Researcher: The target is a Fido domain-containing protein from Corynebacterium.

Target sequence: MLVELACAVNQGCGDRITESGEPESYLGFTVDRASLESAVYAPFQLLSGHPRYASVFDRGATLTVHIAITHPFADGNKRTALIVGLTYLRLFSIHVRAPKGKEPDLATGEEGTQLMEYIVTHSANLDSVIAHTSRAFQRWADIDDLAQRYRQK

Starting minibinder: MKTLAEKLDGLALSQEEFIDIAVDEYAENEGIDLDEYDFDSVTPSNVGISIDGRALILLKIAEKKRKEKEQ

Predicted starting complex, target first:
């Protein structure tokens, strides 16, 4: 279930630390559950029996956008939102890793940060932001696929 | 041949149905034996920024759901 995934991802994304140096115990568990449930079911909405979000990219983008703007966690909502969306793509064999070595995934890179800032500053136009996010995911996947082909030569 | 994502495009499936299909194909493609896999090794620290670690979380979640249904 994507609710449990989002909570597990958020446990790794918070940067709040207790005075003893331990992570805050509420990370991944301090959540507006109703908002999170709404966010993770949004990609699977039907309009008159047809999927509102037909492609894997549209569904992954909808996950990212809804988590980012509904802000269901105490901390780490932007990073959680991005990672959950990209993990959804990965389940369908869509790879969006950086092309070089052991570098962090796009969730920690400058392009991911810029995307998340765009989403939260343009959230008044939900469908436009979802489409923008879906196009970014497609571009990142295309870049990774091309890089993989060159390595196999 | 179409990718899994292309095969599923436009289908009206539930969240659970999409995830079950994806988890089964991911495990097959990665050579993961769900009967022998140590699901307890998947922790938030394992999966913080790693996309591959996130796929293991989904496998853990799907396996727990299957076991609960069998009980």

Modeller: All the structures and binding effects here are computed, and none is measured.

Researcher: What happens to predicted affinity on changing the binder's phenylalanine 18 to tryptophan and alanine 55 to glutamine?

Modeller: Predicted affinity falls, so the starting sequence remains the working design. Phe18, in helix 2, rests against target Phe44 and Arg59, while Ala55, in helix 3, grazes target Thr87 and Leu91. The variant cannot be placed reliably on the target, and neither change can be blamed alone.

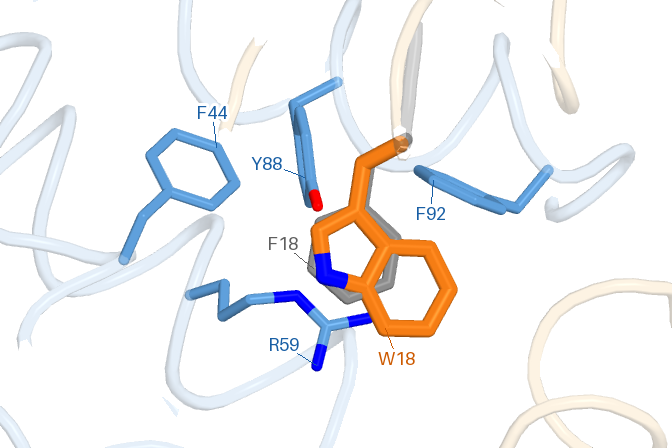
Phenylalanine 18 to tryptophan, with the old side chain gray, the new one orange, and target Phe44, Arg59, Tyr88 and Phe92 blue. Throughout, dashed lines are the polar contacts of just the one model drawn; the description keeps to bonds found in a majority of the models.

Researcher: Would leucine 8 to tyrosine likely compromise the binder's hold?

Modeller: Yes, the predicted hold loosens. Leu8, in helix 1, lies against target Phe92, whereas tyrosine finds no lasting contact. Binder Asp9 gains a hydrogen bond to the backbone of target Ser55, but that apparently cannot replace the hydrophobic packing.

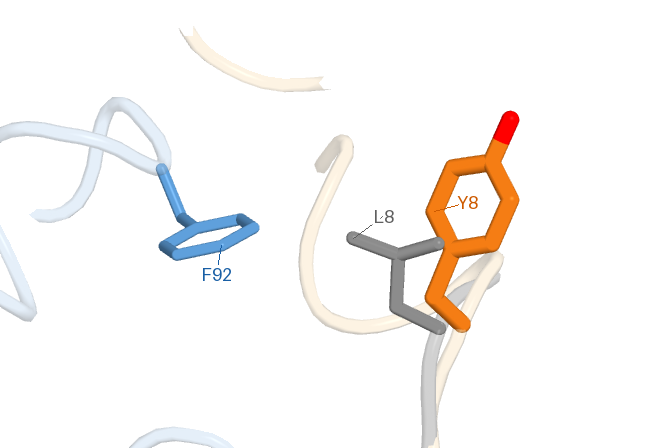
Leucine 8 to tyrosine, beside target Phe92.

Researcher: Does alanine 55 to leucine weaken the interaction?

Modeller: No, the modelled interaction tightens greatly, and Leu55 enters the working design. Where alanine hardly reached, leucine packs against target Thr87, Arg90 and Leu91, probably filling spare room with nonpolar surface. Binder Pro44 also gains contact with target Ala8.

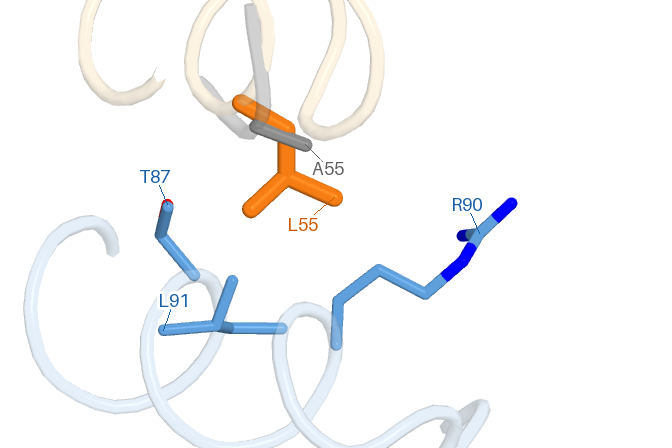
Alanine 55 to leucine, with target Thr87, Arg90 and Leu91.

Researcher: How does predicted affinity respond to aspartate 9 to histidine plus serine 50 to arginine?

Modeller: It falls, and both loop changes are dropped. His9 sits more closely against target Ala54 and Ser55 than aspartate did, while position 50 has no stable contact either way. However, the binder shifts, losing contacts that include its Asp52 salt bridge to target Arg90, which may outweigh the local gain.

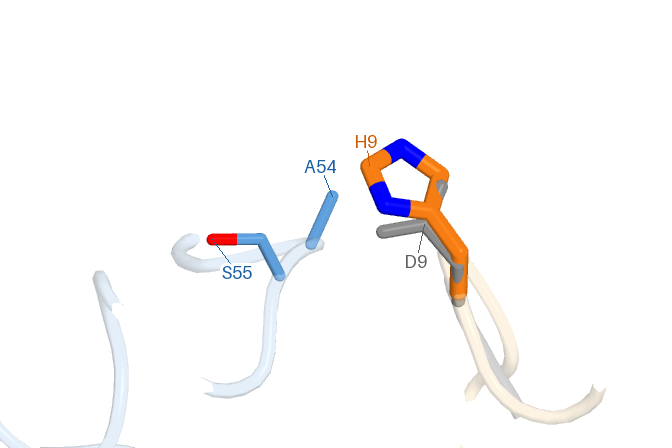
Aspartate 9 to histidine, near target Ala54 and Ser55.

Researcher: Would glutamate 25 to histidine with arginine 54 to tryptophan be likely to loosen the hold?

Modeller: Unlikely; the hold is predicted to tighten, and both join the working design. Arg54, in helix 3, touched target Val9 and Ile83. Tryptophan keeps those and adds target Ala8, Gly12 and Thr87, plausibly because a broad ring suits this largely nonpolar patch. Position 25 makes no steady contact before or after, so Trp54 is the likelier cause, though it is not tested alone.

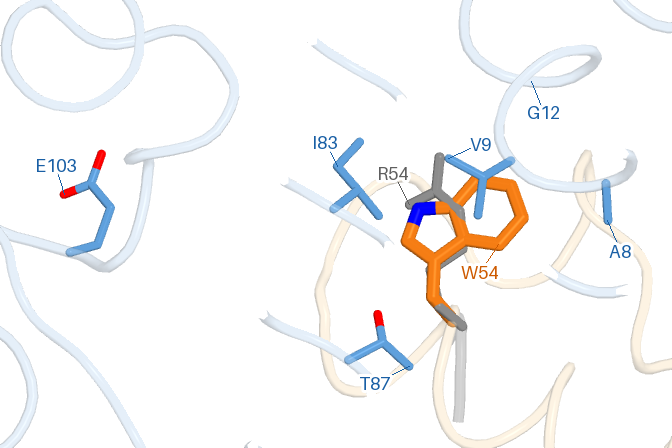
Arginine 54 to tryptophan, with target Ala8, Val9, Gly12, Ile83 and Thr87.

Researcher: Is the interaction weakened by alanine 22 to leucine?

Modeller: Yes, it is predicted to weaken sharply. Both side chains, in helix 2, meet target Leu91 and Phe92. With leucine, though, binder Ala5 leaves target Val56, and binder Gly10 loses its backbone hydrogen bond with target Ala54. The extra bulk may lever that part of the binder away.

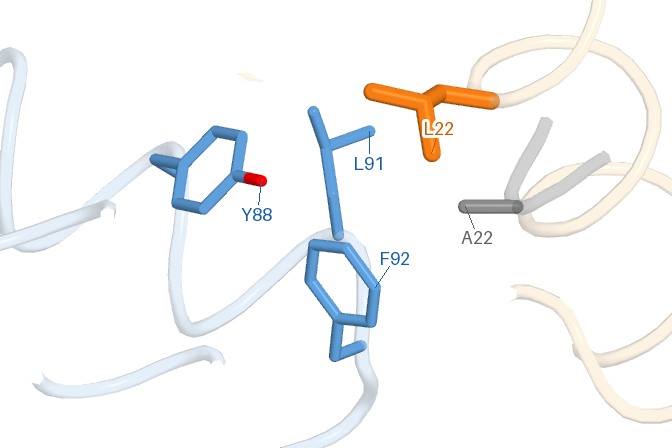
Alanine 22 to leucine, beside target Tyr88, Leu91 and Phe92.

Researcher: What do alanine 12 to isoleucine and alanine 22 to arginine do to affinity?

Modeller: Predicted affinity falls steeply. Loop residue 12 loses its contact with target Leu46. Arg22 still meets target Leu91 and Phe92 and adds a hydrogen bond to the Leu91 backbone, but the same Ala5 and Gly10 contacts vanish from the binder. Crowding at 22 would fit, although Ile12 may contribute.

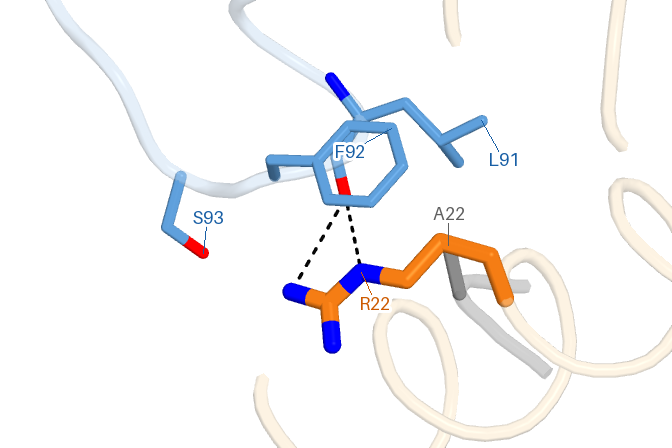
Alanine 22 to arginine, with target Leu91, Phe92 and Ser93.

Researcher: Would the hold suffer from glutamine 15 to aspartate together with isoleucine 61 to leucine?

Modeller: Yes, a much weaker hold is expected. Gln15, in helix 2, hydrogen-bonds to the backbones of target Leu2 and Val40 and packs against Leu2, Tyr41 and Phe44. Aspartate, shorter and lacking the amide donor, retains only Phe44. In helix 3, Leu61 keeps target Glu4 and Leu5 but loses Met1. This pair does not reveal which loss matters.

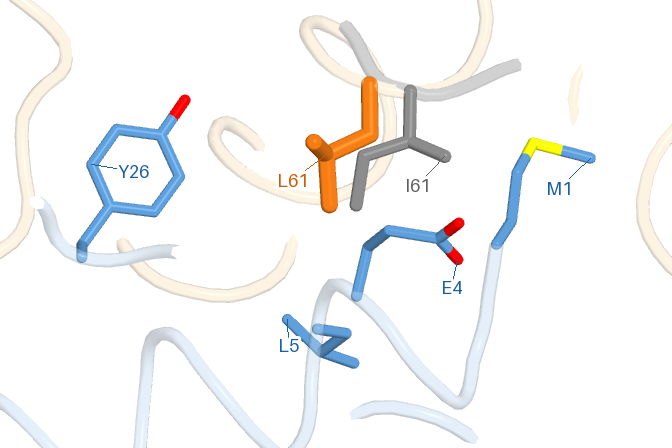
Isoleucine 61 to leucine, near target Met1, Glu4 and Leu5.

Researcher: Do glycine 10 to tyrosine and valine 23 to phenylalanine weaken the interaction?

Modeller: Yes, the computed interaction is far weaker. Tyr10 preserves the backbone bond with target Ala54 and adds packing there, while Phe23 loses valine's faint contact with target Leu91. Binder Glu16 also loses its hydrogen bond to target Tyr41. These contacts do not explain so large a drop.

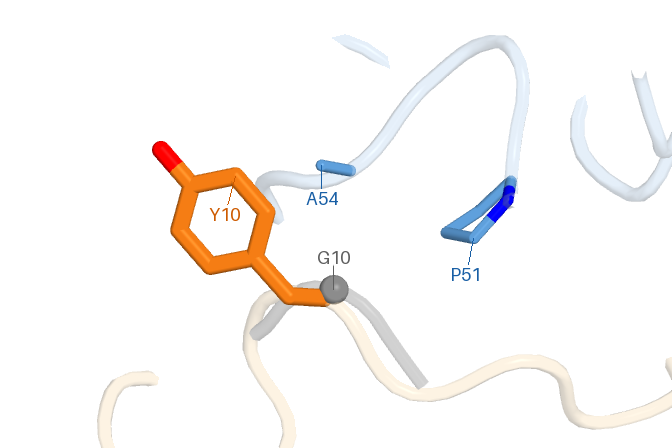
Glycine 10 to tyrosine, beside target Pro51 and Ala54.

Researcher: Describe the effect on affinity of glutamate 16 to serine with alanine 22 to isoleucine.

Modeller: Predicted affinity drops a long way. Ser16, in helix 2, gives up glutamate's contact with target Met1 and its bond to Tyr41. Ile22 trades target Phe92 for Met1 while keeping Leu91, and the binder moves, again breaking its Gly10 backbone bond. Bulk at 22 is a suspect, but either change could be costly.

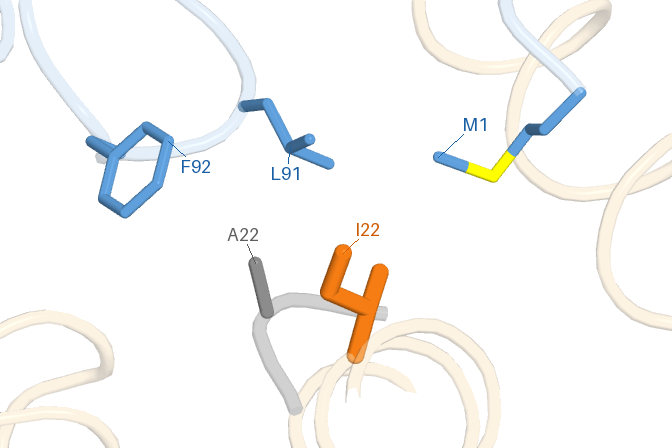
Alanine 22 to isoleucine, with target Met1, Leu91 and Phe92.

Researcher: Would isoleucine 61 to leucine alone compromise the hold?

Modeller: Unlikely; the predicted hold stays about the same, and the working design keeps isoleucine. Leu61 again loses target Met1, which binder Ala62 now touches. Binder Glu16 loses its contacts and Lys65 its salt bridge to target Glu4, suggesting that these are dispensable here.

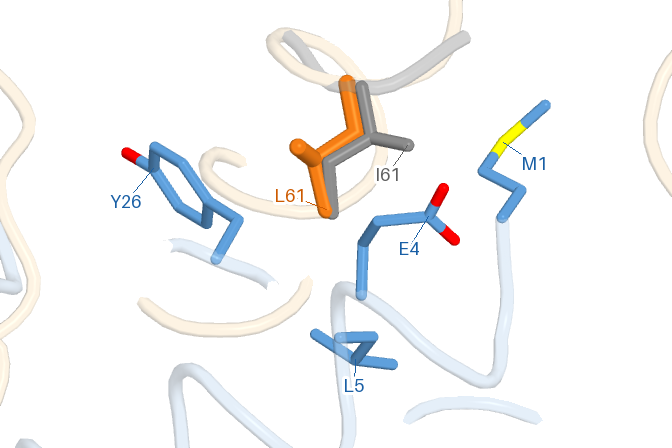
Isoleucine 61 to leucine, alongside target Met1, Glu4 and Leu5.

Researcher: Does alanine 22 to threonine plus isoleucine 51 to lysine weaken the interaction?

Modeller: Yes, the prediction is far weaker, with no dependable bound arrangement. Ile51, in helix 3, lay against target Ile83, Leu86 and Arg90. Lysine would bring positive charge near hydrophobic side chains and an arginine, while threonine enlarges position 22. Either could be responsible.

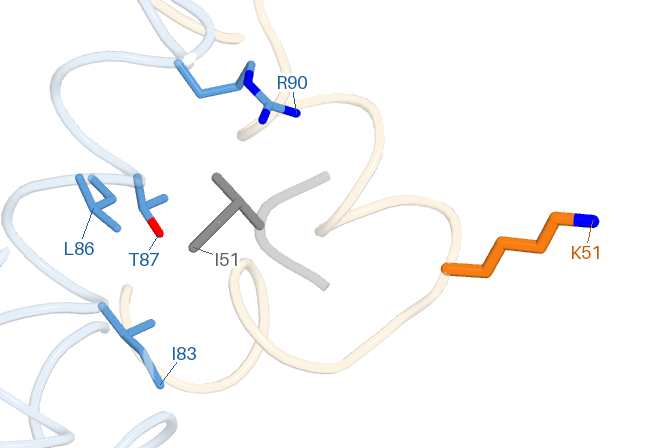
Isoleucine 51 to lysine, overlaid on the earlier design's pose, with target Ile83, Leu86, Thr87 and Arg90.

Researcher: Where does affinity go with alanine 22 to glycine and isoleucine 49 to tyrosine?

Modeller: Predicted affinity rises, and the working design takes both. Gly22 only brushes target Leu91 and Phe92, and loop residue 49, previously without steady contact, just reaches target Ile17. Binder Ala5 and Ile19 gain packing against target Ile94 and Tyr88 respectively, and binder His25 hydrogen-bonds to target Ser93, though some other contacts go. Glycine may let helix 2 settle, but its share cannot be separated from tyrosine's.

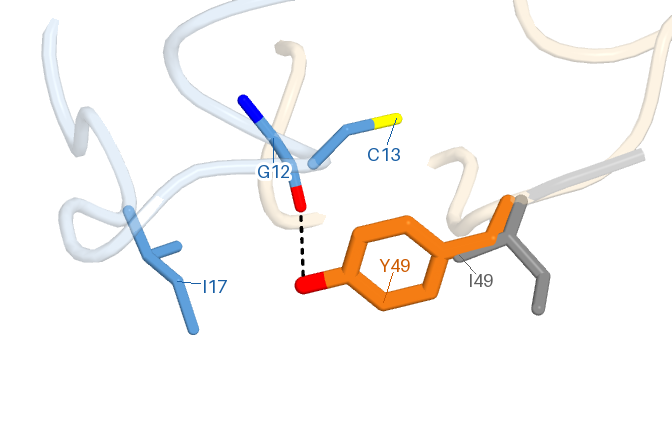
Isoleucine 49 to tyrosine, near target Gly12, Cys13 and Ile17.

Researcher: Would glutamine 15 to aspartate by itself loosen the hold?

Modeller: Probably not; the modelled hold is essentially unchanged, and Gln15 stays. Aspartate again keeps only target Phe44, so glutamine's hydrogen bonds appear unnecessary here. Both this change and isoleucine 61 to leucine are therefore tolerated singly. Their joint penalty may reflect combined losses around target Met1 and Leu2, though the working design has since changed.

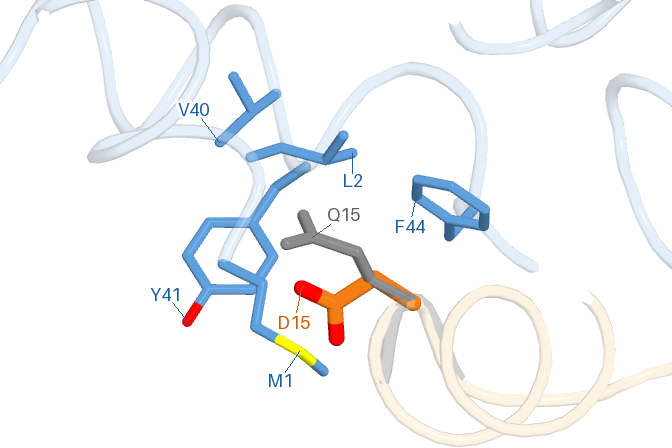
Glutamine 15 to aspartate, with target Leu2, Val40, Tyr41 and Phe44.

Researcher: Is the interaction weaker after glycine 22 to leucine and valine 23 to aspartate?

Modeller: Yes, it is predicted to be much weaker. Gly22 and Val23 both skimmed target Leu91, but the variant has no trustworthy placement to compare. Leucine was already costly at 22, and aspartate may add an unwelcome charge near a nonpolar surface.

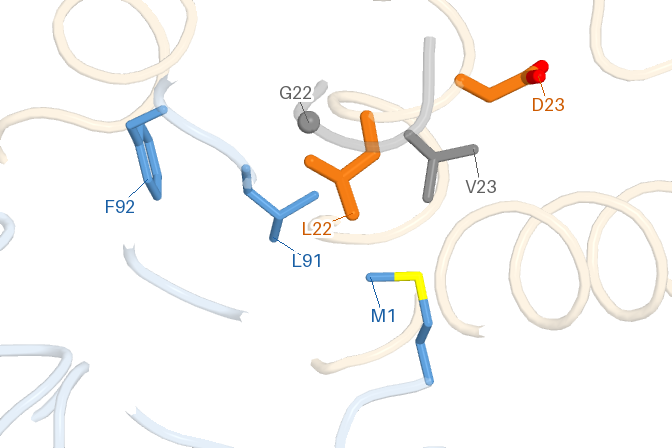
Glycine 22 to leucine and valine 23 to aspartate, with target Met1, Leu91 and Phe92.

Researcher: How does affinity change with glycine 22 to leucine and leucine 55 to alanine?

Modeller: Predicted affinity falls heavily. Leu22 presses on target Leu91 and Phe92, which glycine only brushed, while Ala55 gives up most of leucine's packing against target Thr87, Arg90 and Leu91. A new salt bridge from binder Glu30 to target Arg90 does not rescue it. Leucine's value seems to depend on where there is room for it.

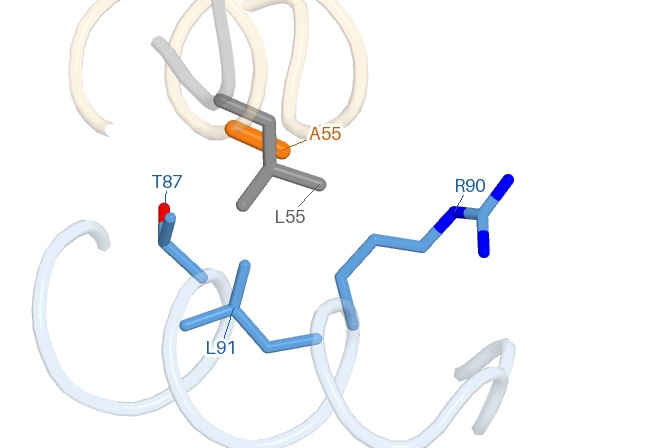
Leucine 55 to alanine, beside target Thr87, Arg90 and Leu91.

Researcher: Which design comes out best overall?

Modeller: The one carrying alanine 22 to glycine, glutamate 25 to histidine, isoleucine 49 to tyrosine, arginine 54 to tryptophan and alanine 55 to leucine. Its predicted binding is far better than the start's, and its interface is modelled with confidence.

Final sequence: MKTLAEKLDGLALSQEEFIDIGVDHYAENEGIDLDEYDFDSVTPSNVGYSIDGWLLILLKIAEKKRKEKEQ

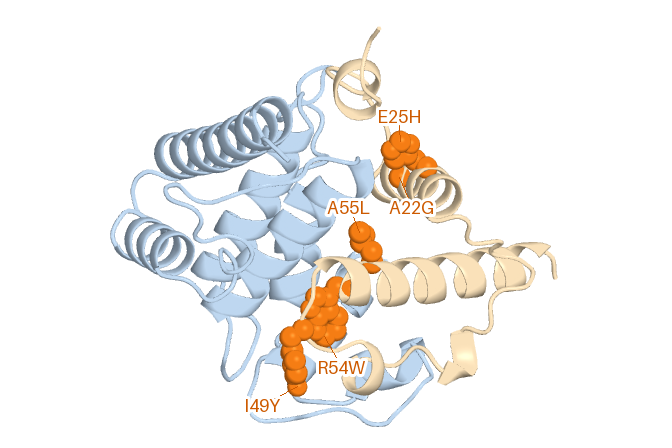
The final complex, with the target pale blue, the binder pale orange and side chains that differ from the start as orange spheres.

Researcher: What does this target want from a binder?

Modeller: The predictions favor substantial hydrophobic side chains on binder helix 3. Leu55, against target Thr87, Arg90 and Leu91, has the clearest support. Trp54, against target Ala8, Val9 and Ile83, and nonpolar Ile51 are supported only by paired changes, as are His25 and Tyr49. Binder Asp52 supplies a negative partner for target Arg90.

They also favor keeping binder Leu8 on target Phe92, binder Phe18 on target Phe44 and Arg59, and binder Gly10 bonded to the backbone of target Ala54. Binder position 22, facing target Leu91 and Phe92, does best as glycine or alanine: every variant with something larger there is predicted to bind far more weakly. Beyond that bulk, the predictions argue against tyrosine at binder position 8, shrinking 55, and combining Asp15 with Leu61, even though each of those two is tolerated separately.